The target is a peroxiredoxin from Terriglobus roseus.

Target sequence: MPIPAPAITTTDVARFPQIKSKDLNGHAVTLPQDLPGERSVVILGWQRDQQPSIESWAKAMAPSAGAAWLSVPVIDTSNHFLRMIISSSMRHGIPNHAWWPHIVALYTRKADFNRTVGVADEAKVQALVVDRAGNILERVVGDYTEAGADRLRAALR

Starting minibinder sequence: MSDEPVKDEDEAIDVVKEVFPDPPDLTDEEEDEMHEVLRGILRKYGPTRSELREILRDALAEGR

This is the structural model for those sequences.
């Protein structure tokens, strides 16, 4: 058993990977470099029925974060035709267009993304604070709570 | 007739064919995925044919 440097696995150091995508207005976004703030709230979702939870996080955090928040659906669809339909359905399902610059869907393999970001359970949303280098400074797993929001606000500072 | 909600995936597929006259060839797996996508749209939003057509036309315009 090596002693001097434990063989810490990369699985113990979760990070936000570099991924190119678009916001709901179709503007190119490369995460994490193009995060709207040096530290940003990133709300991850994997299932359509998580949308109410995602919205509760967004509404709670937007006053503290200002522009520095994103909702990031993680979608395992490789077909470009289907991606266009999914994106359009999201636009029609989000009538408040002020939110569209904040919605950045990641069309990526969920298993690979989840491993890199340190997500074990897609059945729960995750609200993160992420910096532009991809460091995850805070993580709250599950639905909005006031205590969870306070942890995220502390990490935004 | 009036603008009725889309009844099922088969009707939704008909609307897809109306909007995309030259759709891409899909594998069997991708075809199944298309059904799941359309089912999600129908379940979540309950669109009329006109609303679904607009969703699909907006998708077409975005895709260029």
């Amino acid at each position: 058993m090596p002693i001097p440097a434990p063989a810490i696995t990369t699985t113990d150091v979760a990070r936000f990977p570099q991924i190119k995508s678009k916001d709901l207005n179709g503007h190119a976004v490369t995460l994490p470099q193009d995060l709207p703030g040096e530290r940003s709230v990133v709300i991850l979702g994997w299932q359509r029925d998580q949308q109410p939870s995602i919205e509760s996080w967004a509404k709670a955090m937007a006053p503290s974060a200002g522009a520095a928040w994103l909702s990031v659906p993680v979608i395992d669809t490789s077909n470009h035709f289907l991606r266009m339909i999914i994106s359009s359905s999201m636009r029609h399902g989000i009538p408040n267009h002020a939110w569209w610059p904040h919605i950045v869907a990641l069309y990526t393999r969920k298993a690979d993304f989840n491993r890199t970001v340190g997500v074990a359970d897609e059945a729960k949303v995750q609200a993160l604070v992420v910096d532009r280098a991809g460091n995850i400074l805070e993580r709250v797993v599950g639905d909005y709570t006031e205590a969870g929001a306070d942890r995220l606000r502390a990490a935004l500072r | 007739m009036s603008d009725e909600p889309v009844k099922d995936e088969d009707e939704a597929i008909d609307v897809v064919k109306e909007v995309f006259p030259d759709p891409p060839d899909l594998t069997d797996e991708e075809e199944d995925e298309m059904h799941e996508v359309l089912r999600g749209i129908l379940r979540k939003y309950g669109p009329t044919r006109s609303e679904l057509r607009e969703i699909l036309r907006d998708a077409l315009a975005e895709g260029r």

All structures here are computed, and the effect of each change is inferred from the predicted interface rather than measured.

## Design 1: L26F, E30I, L56K

With L26F, E30I and L56K, computed binding goes down sharply, and no reliable complex emerges. E30I removes a hydrogen bond to target N79, which loop residue L26 only grazes, while L56K puts a charge where leucine met target I85. Any could contribute, and the starting sequence remains the current lead.

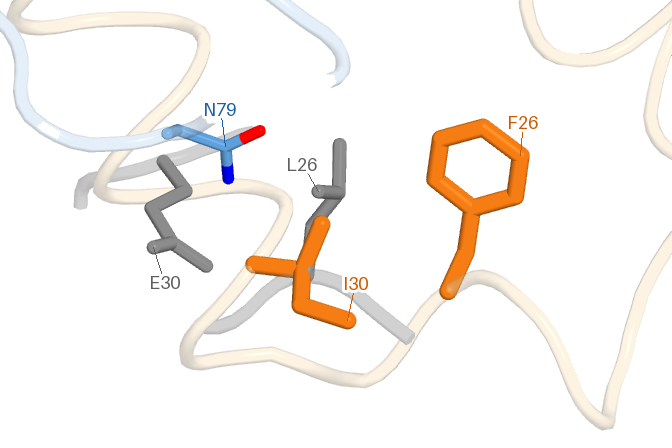
E30I and L26F near target N79, with old side chains gray, new ones orange and target residues blue. Each close-up shows one of several predicted models, with close polar atoms joined by dashes; a bond that most other predictions lack is treated as absent in the text.

## Design 2: V37I

V37I is predicted to bind far better and becomes the current lead. In helix 2, valine contacts target I86, whereas isoleucine reaches both I86 and L82. The extra carbon probably fills this hydrophobic patch more completely, outweighing a lost contact between binder Y45 and target S89.

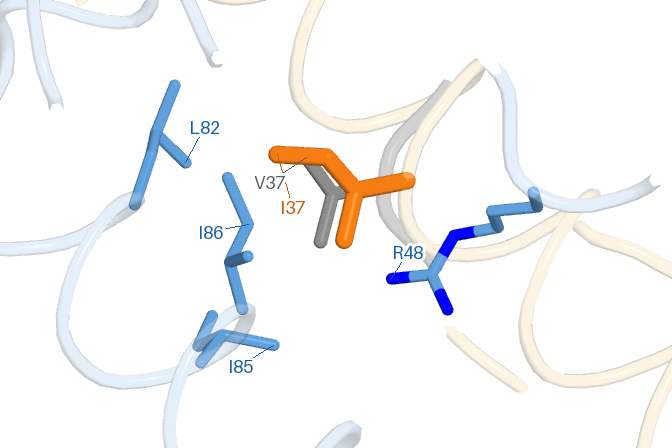
V37I with target R48, L82, I85 and I86.

## Design 3: D8S

D8S is predicted to be tolerated, with no clear gain, and is not kept. Neither side chain at this loop position makes lasting contact with the target.

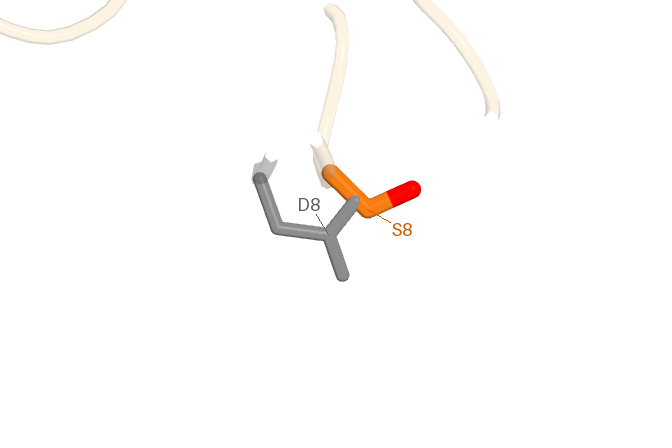
D8S, with no target residue close enough to draw.

## Design 4: I41W

The predicted effect of I41W is strongly negative, and it is dropped. Both residues rest against target S89, but with tryptophan, binder E30 and Y45 lose their hydrogen bonds to target N79 and the S89 backbone, and binder I37 loses target L82. Although binder V16 gains contact with target F81, the bulky ring seems to unseat helix 2.

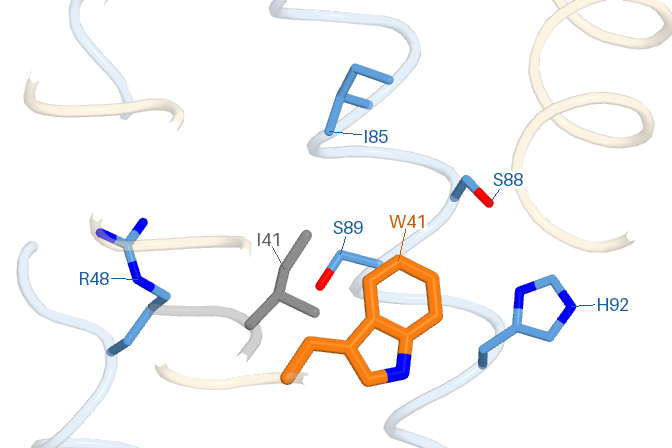
I41W with target I85, S88, S89 and H92.

## Design 5: E33R, I37Q, L56V

Combining E33R, I37Q and L56V is predicted to be highly damaging and gives no dependable binding arrangement. In the current lead, these positions meet the target's hydrophobic L82, I86 and I85. A reversed charge, a polar amide and a shorter side chain could each disturb that fit. None is kept.

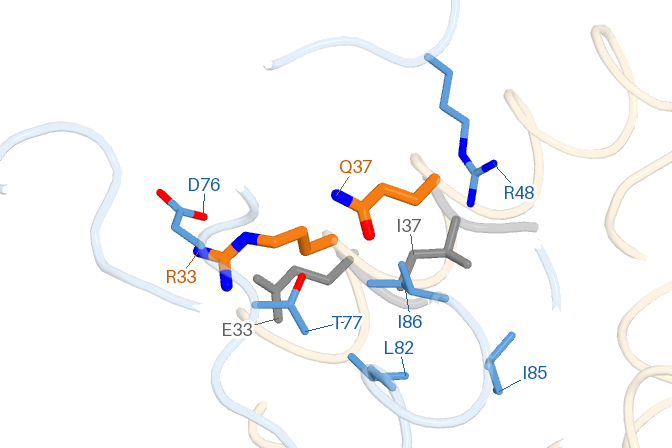
I37Q and E33R, overlaid on the current lead's pose, near target T77, L82 and I86.

## Design 6: M34V, D58E

The M34V and D58E design is expected to be a much weaker binder, with no credible placement, and is discarded. Valine may be too short to reach target L82 as M34 does. Glutamate lengthens a helix 3 side chain that hydrogen bonds to target S88 and forms a salt bridge with R91. Their effects cannot be separated here.

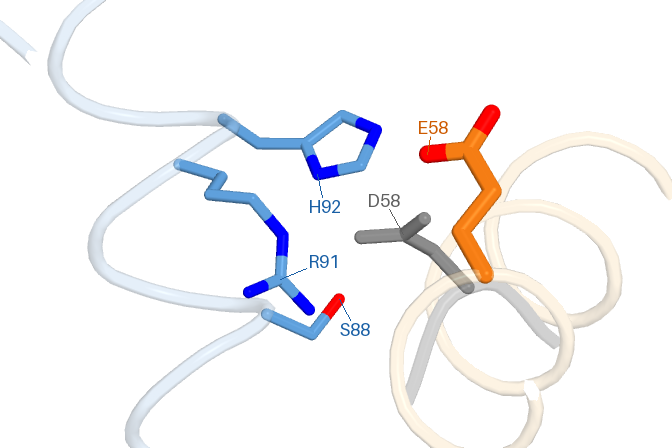
D58E with target S88, R91 and H92.

## Design 7: E31I, H35Y, I37V

Computed binding falls steeply with E31I, H35Y and I37V, so the current lead stands. Binder positions 31 and 35 have no sustained target contact before or after. V37 retains target I86 but loses L82, while binder A59 gains target I85. Given design 2, the return to valine is the likeliest cause.

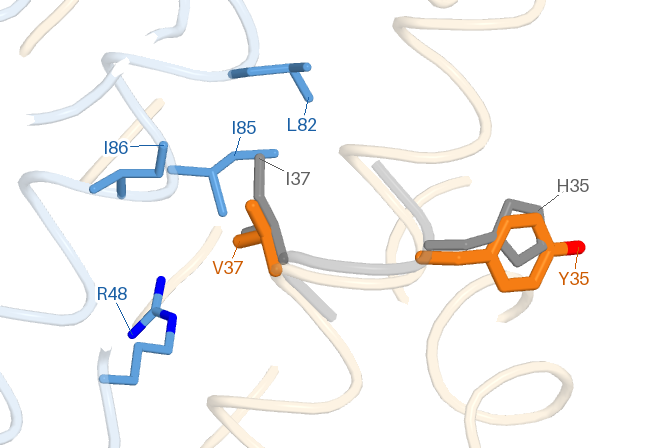
I37V and H35Y with target L82, I85 and I86.

## Design 8: P24G, L56R

P24G with L56R is predicted to bind far worse, leaving the pose uncertain, and is rejected. Glycine removes the ring lying against target F81 and may loosen the binder's loop. Arginine brings a charge to target I85, as lysine did in design 1. Both plausibly cost hydrophobic contact.

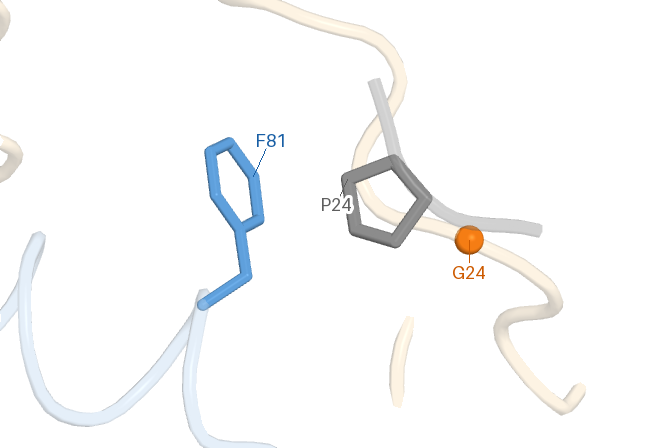
P24G beside target F81.

## Design 9: P24V, Y45S, A59W

For P24V, Y45S and A59W, the predicted effect is strongly negative, and the complex cannot be modelled reliably. Valine replaces the proline at target F81, serine probably cannot reach the target S89 backbone and G93 as Y45 does, and tryptophan may crowd target M84. All three are set aside.

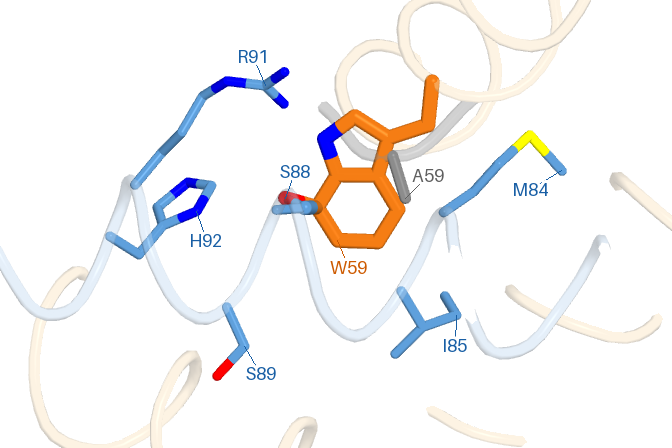
A59W with target M84, I85 and S88.

## Design 10: I37A, I55L

I37A and I55L together send computed binding far down, with no trustworthy pose, and are not retained. Alanine strips away most of the side chain covering target L82 and I86. Leucine reshapes a residue that lies against target S88 and H92 and hydrogen bonds to S88 through its backbone. Position 37 is the stronger suspect, since even valine falls short there.

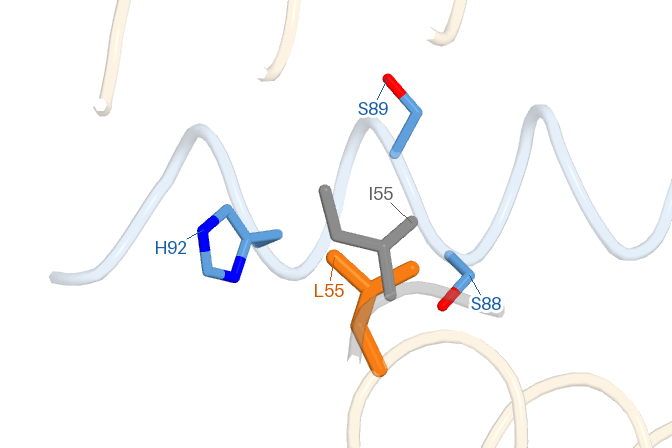
I55L with target S88, S89 and H92.

## Design 11: F20Y

F20Y leaves computed binding essentially unchanged and is not adopted. Either ring at this loop position contacts target F81, and the added hydroxyl finds no evident partner.

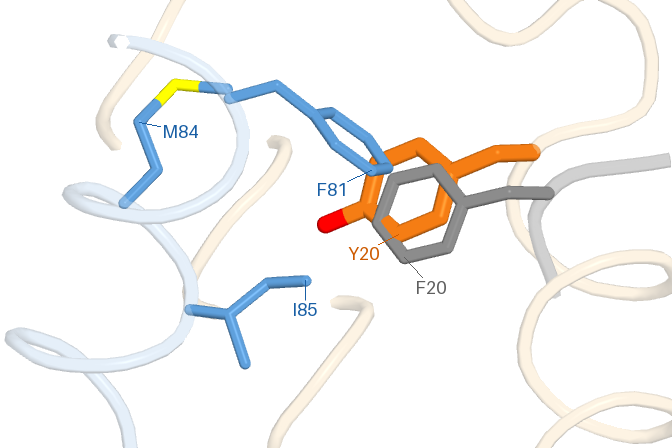
F20Y with target F81, M84 and I85.

## Design 12: I37R, E54Y, L60F

A design with I37R, E54Y and L60F is expected to be a far weaker binder, and its position on the target is unresolved. E54 and L60 in helix 3 have no persistent target contacts to lose. Arginine against target L82 and I86 is a likely liability, though the new rings may also interfere. The current lead is unchanged.

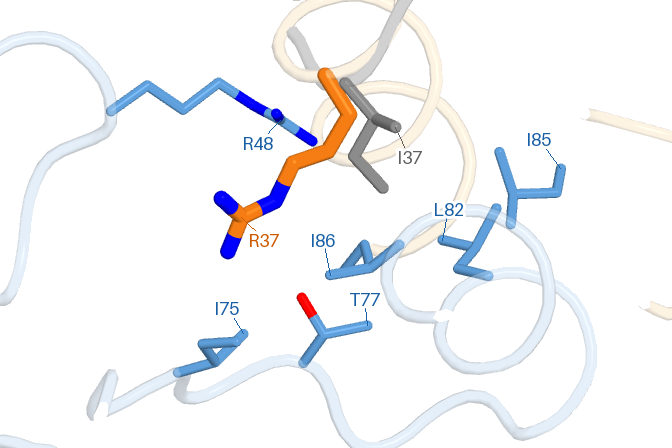
I37R, overlaid on the current lead's pose, near target L82, I85 and I86.

## Design 13: L26F, I37L

L26F plus I37L is predicted to be severely damaging and is dropped. Position 26 trades a glancing contact with target N79 for F81, and position 37 keeps target I86 but exchanges L82 for I85. Binder M34 gains target F81 and I85, and binder A59 also gains I85. Reaching L82 may matter more than these additions, although neither change is tested alone.

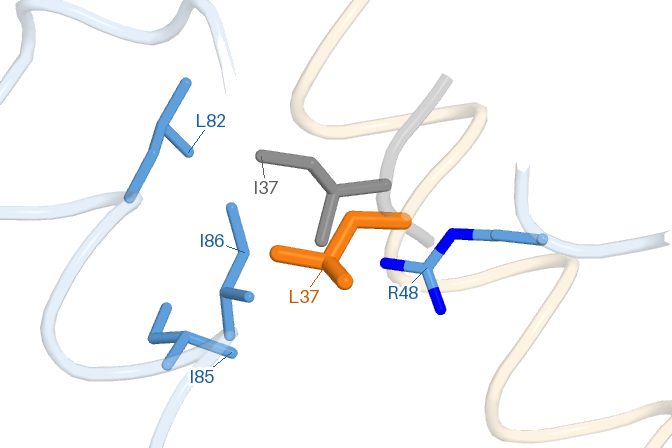
I37L with target L82, I85 and I86.

## Design 14: T27S, E62R

With T27S and E62R, computed binding goes up, and this design becomes the current lead. Loop position 27 stays clear of the target. Position 62 in helix 3 contacts target R91 before and after, but arginine now places like charges close together. The contacts do not explain the gain.

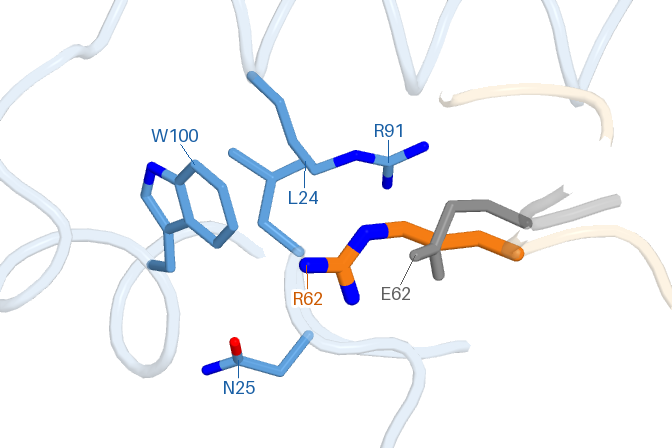
E62R with target L24, N25, R91 and W100.

## Design 15: G63S

The predicted effect of G63S is neutral, and glycine stays. At the end of helix 3, glycine skims target H80 and M84 and serine only M84, so little is at stake.

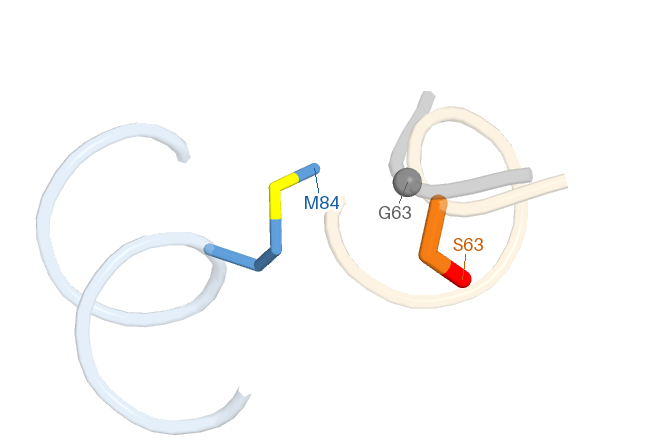
G63S beside target M84.

## Design 16: M34L, K44D, R49L

M34L, K44D and R49L are jointly predicted to be advantageous, and all enter the current lead. L34 preserves the contact with target L82, while position 49 stays off the interface. K44 in helix 2 only brushes target R48 and Q51, whereas D44 forms a salt bridge with R48. This charge pairing is a plausible, though unisolated, source of the gain.

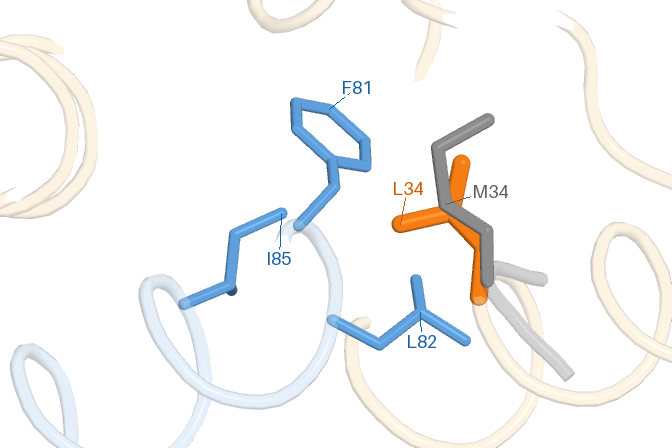
M34L with target F81, L82 and I85.

## Design 17: E33F

E33F is predicted to bind about as well as the current lead and is not carried forward. Phenylalanine gives up the hydrogen bond to target T77, still touches T77 and L82, and adds I75 and I86. Binder E30 gains target L82, while binder Y45 loses side-chain packing with target S89. Gains and losses appear to cancel.

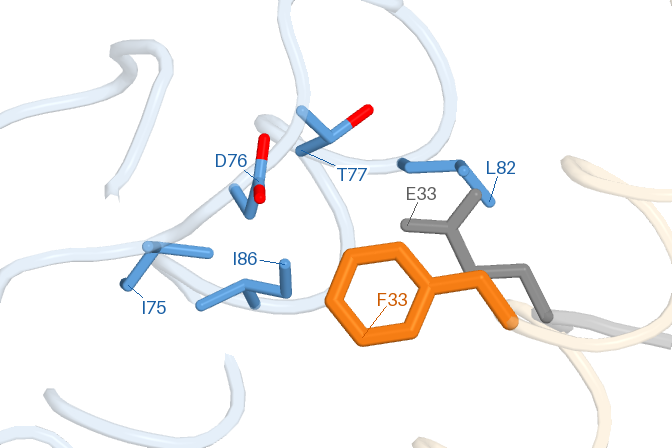
E33F with target I75, T77, L82 and I86.

## Design 18: D58E

D58E alone is predicted to bind worse and is not kept. The hydrogen bond to target S88 and the salt bridge with R91 both survive, but close packing shifts from S88 to R91. The shorter aspartate probably fits better, and this change may account for part of the loss in design 6.

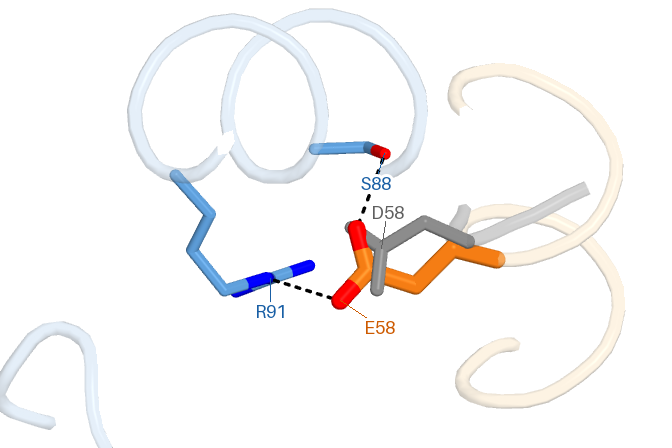
D58E with target S88 and R91.

## What the predictions favor

Design 16 is the best overall. It carries T27S, M34L, V37I, K44D, R49L and E62R, and is predicted to bind far better than the starting sequence, with a confidently modelled interface.

Final sequence: MSDEPVKDEDEAIDVVKEVFPDPPDLSDEEEDELHEILRGILRDYGPTLSELREILRDALARGR

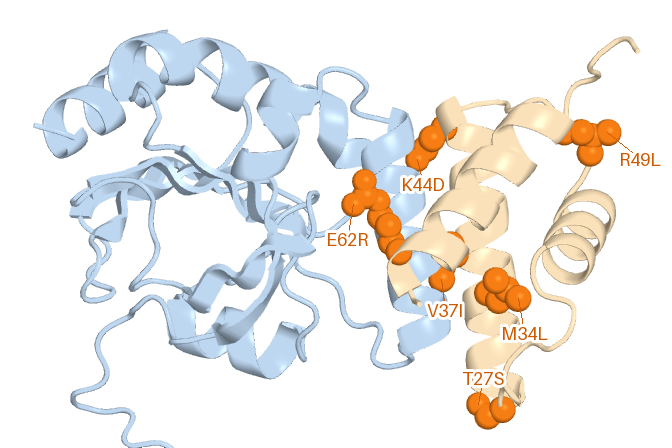
The final complex, with the target pale blue, the binder pale orange and changed side chains as orange spheres.

The predictions favor close-fitting hydrophobic side chains against the target's helical surface. The clearest preference is isoleucine at binder position 37, spanning target L82 and I86. Around it, binder L34 meets target L82, F20 and P24 cover F81, L56 meets I85, A59 meets M84, I41 meets S89, and I55 meets S88 and H92. Tyrosine also serves at position 20.

Polar contacts border this core. Binder E30 hydrogen bonds to target N79, and Y45 to the S89 backbone. Aspartate is favored over glutamate at position 58, facing target S88 and R91, and D44 pairs with target R48. Position 33 accepts either glutamate bonded to target T77 or a hydrophobic ring.

The predictions argue against tryptophan at position 41 and valine at 37. On the weaker evidence of combined changes, they also disfavor other replacements for I37, charged or shorter residues at 56, and loss of P24. Extra contacts alone do not ensure better computed binding.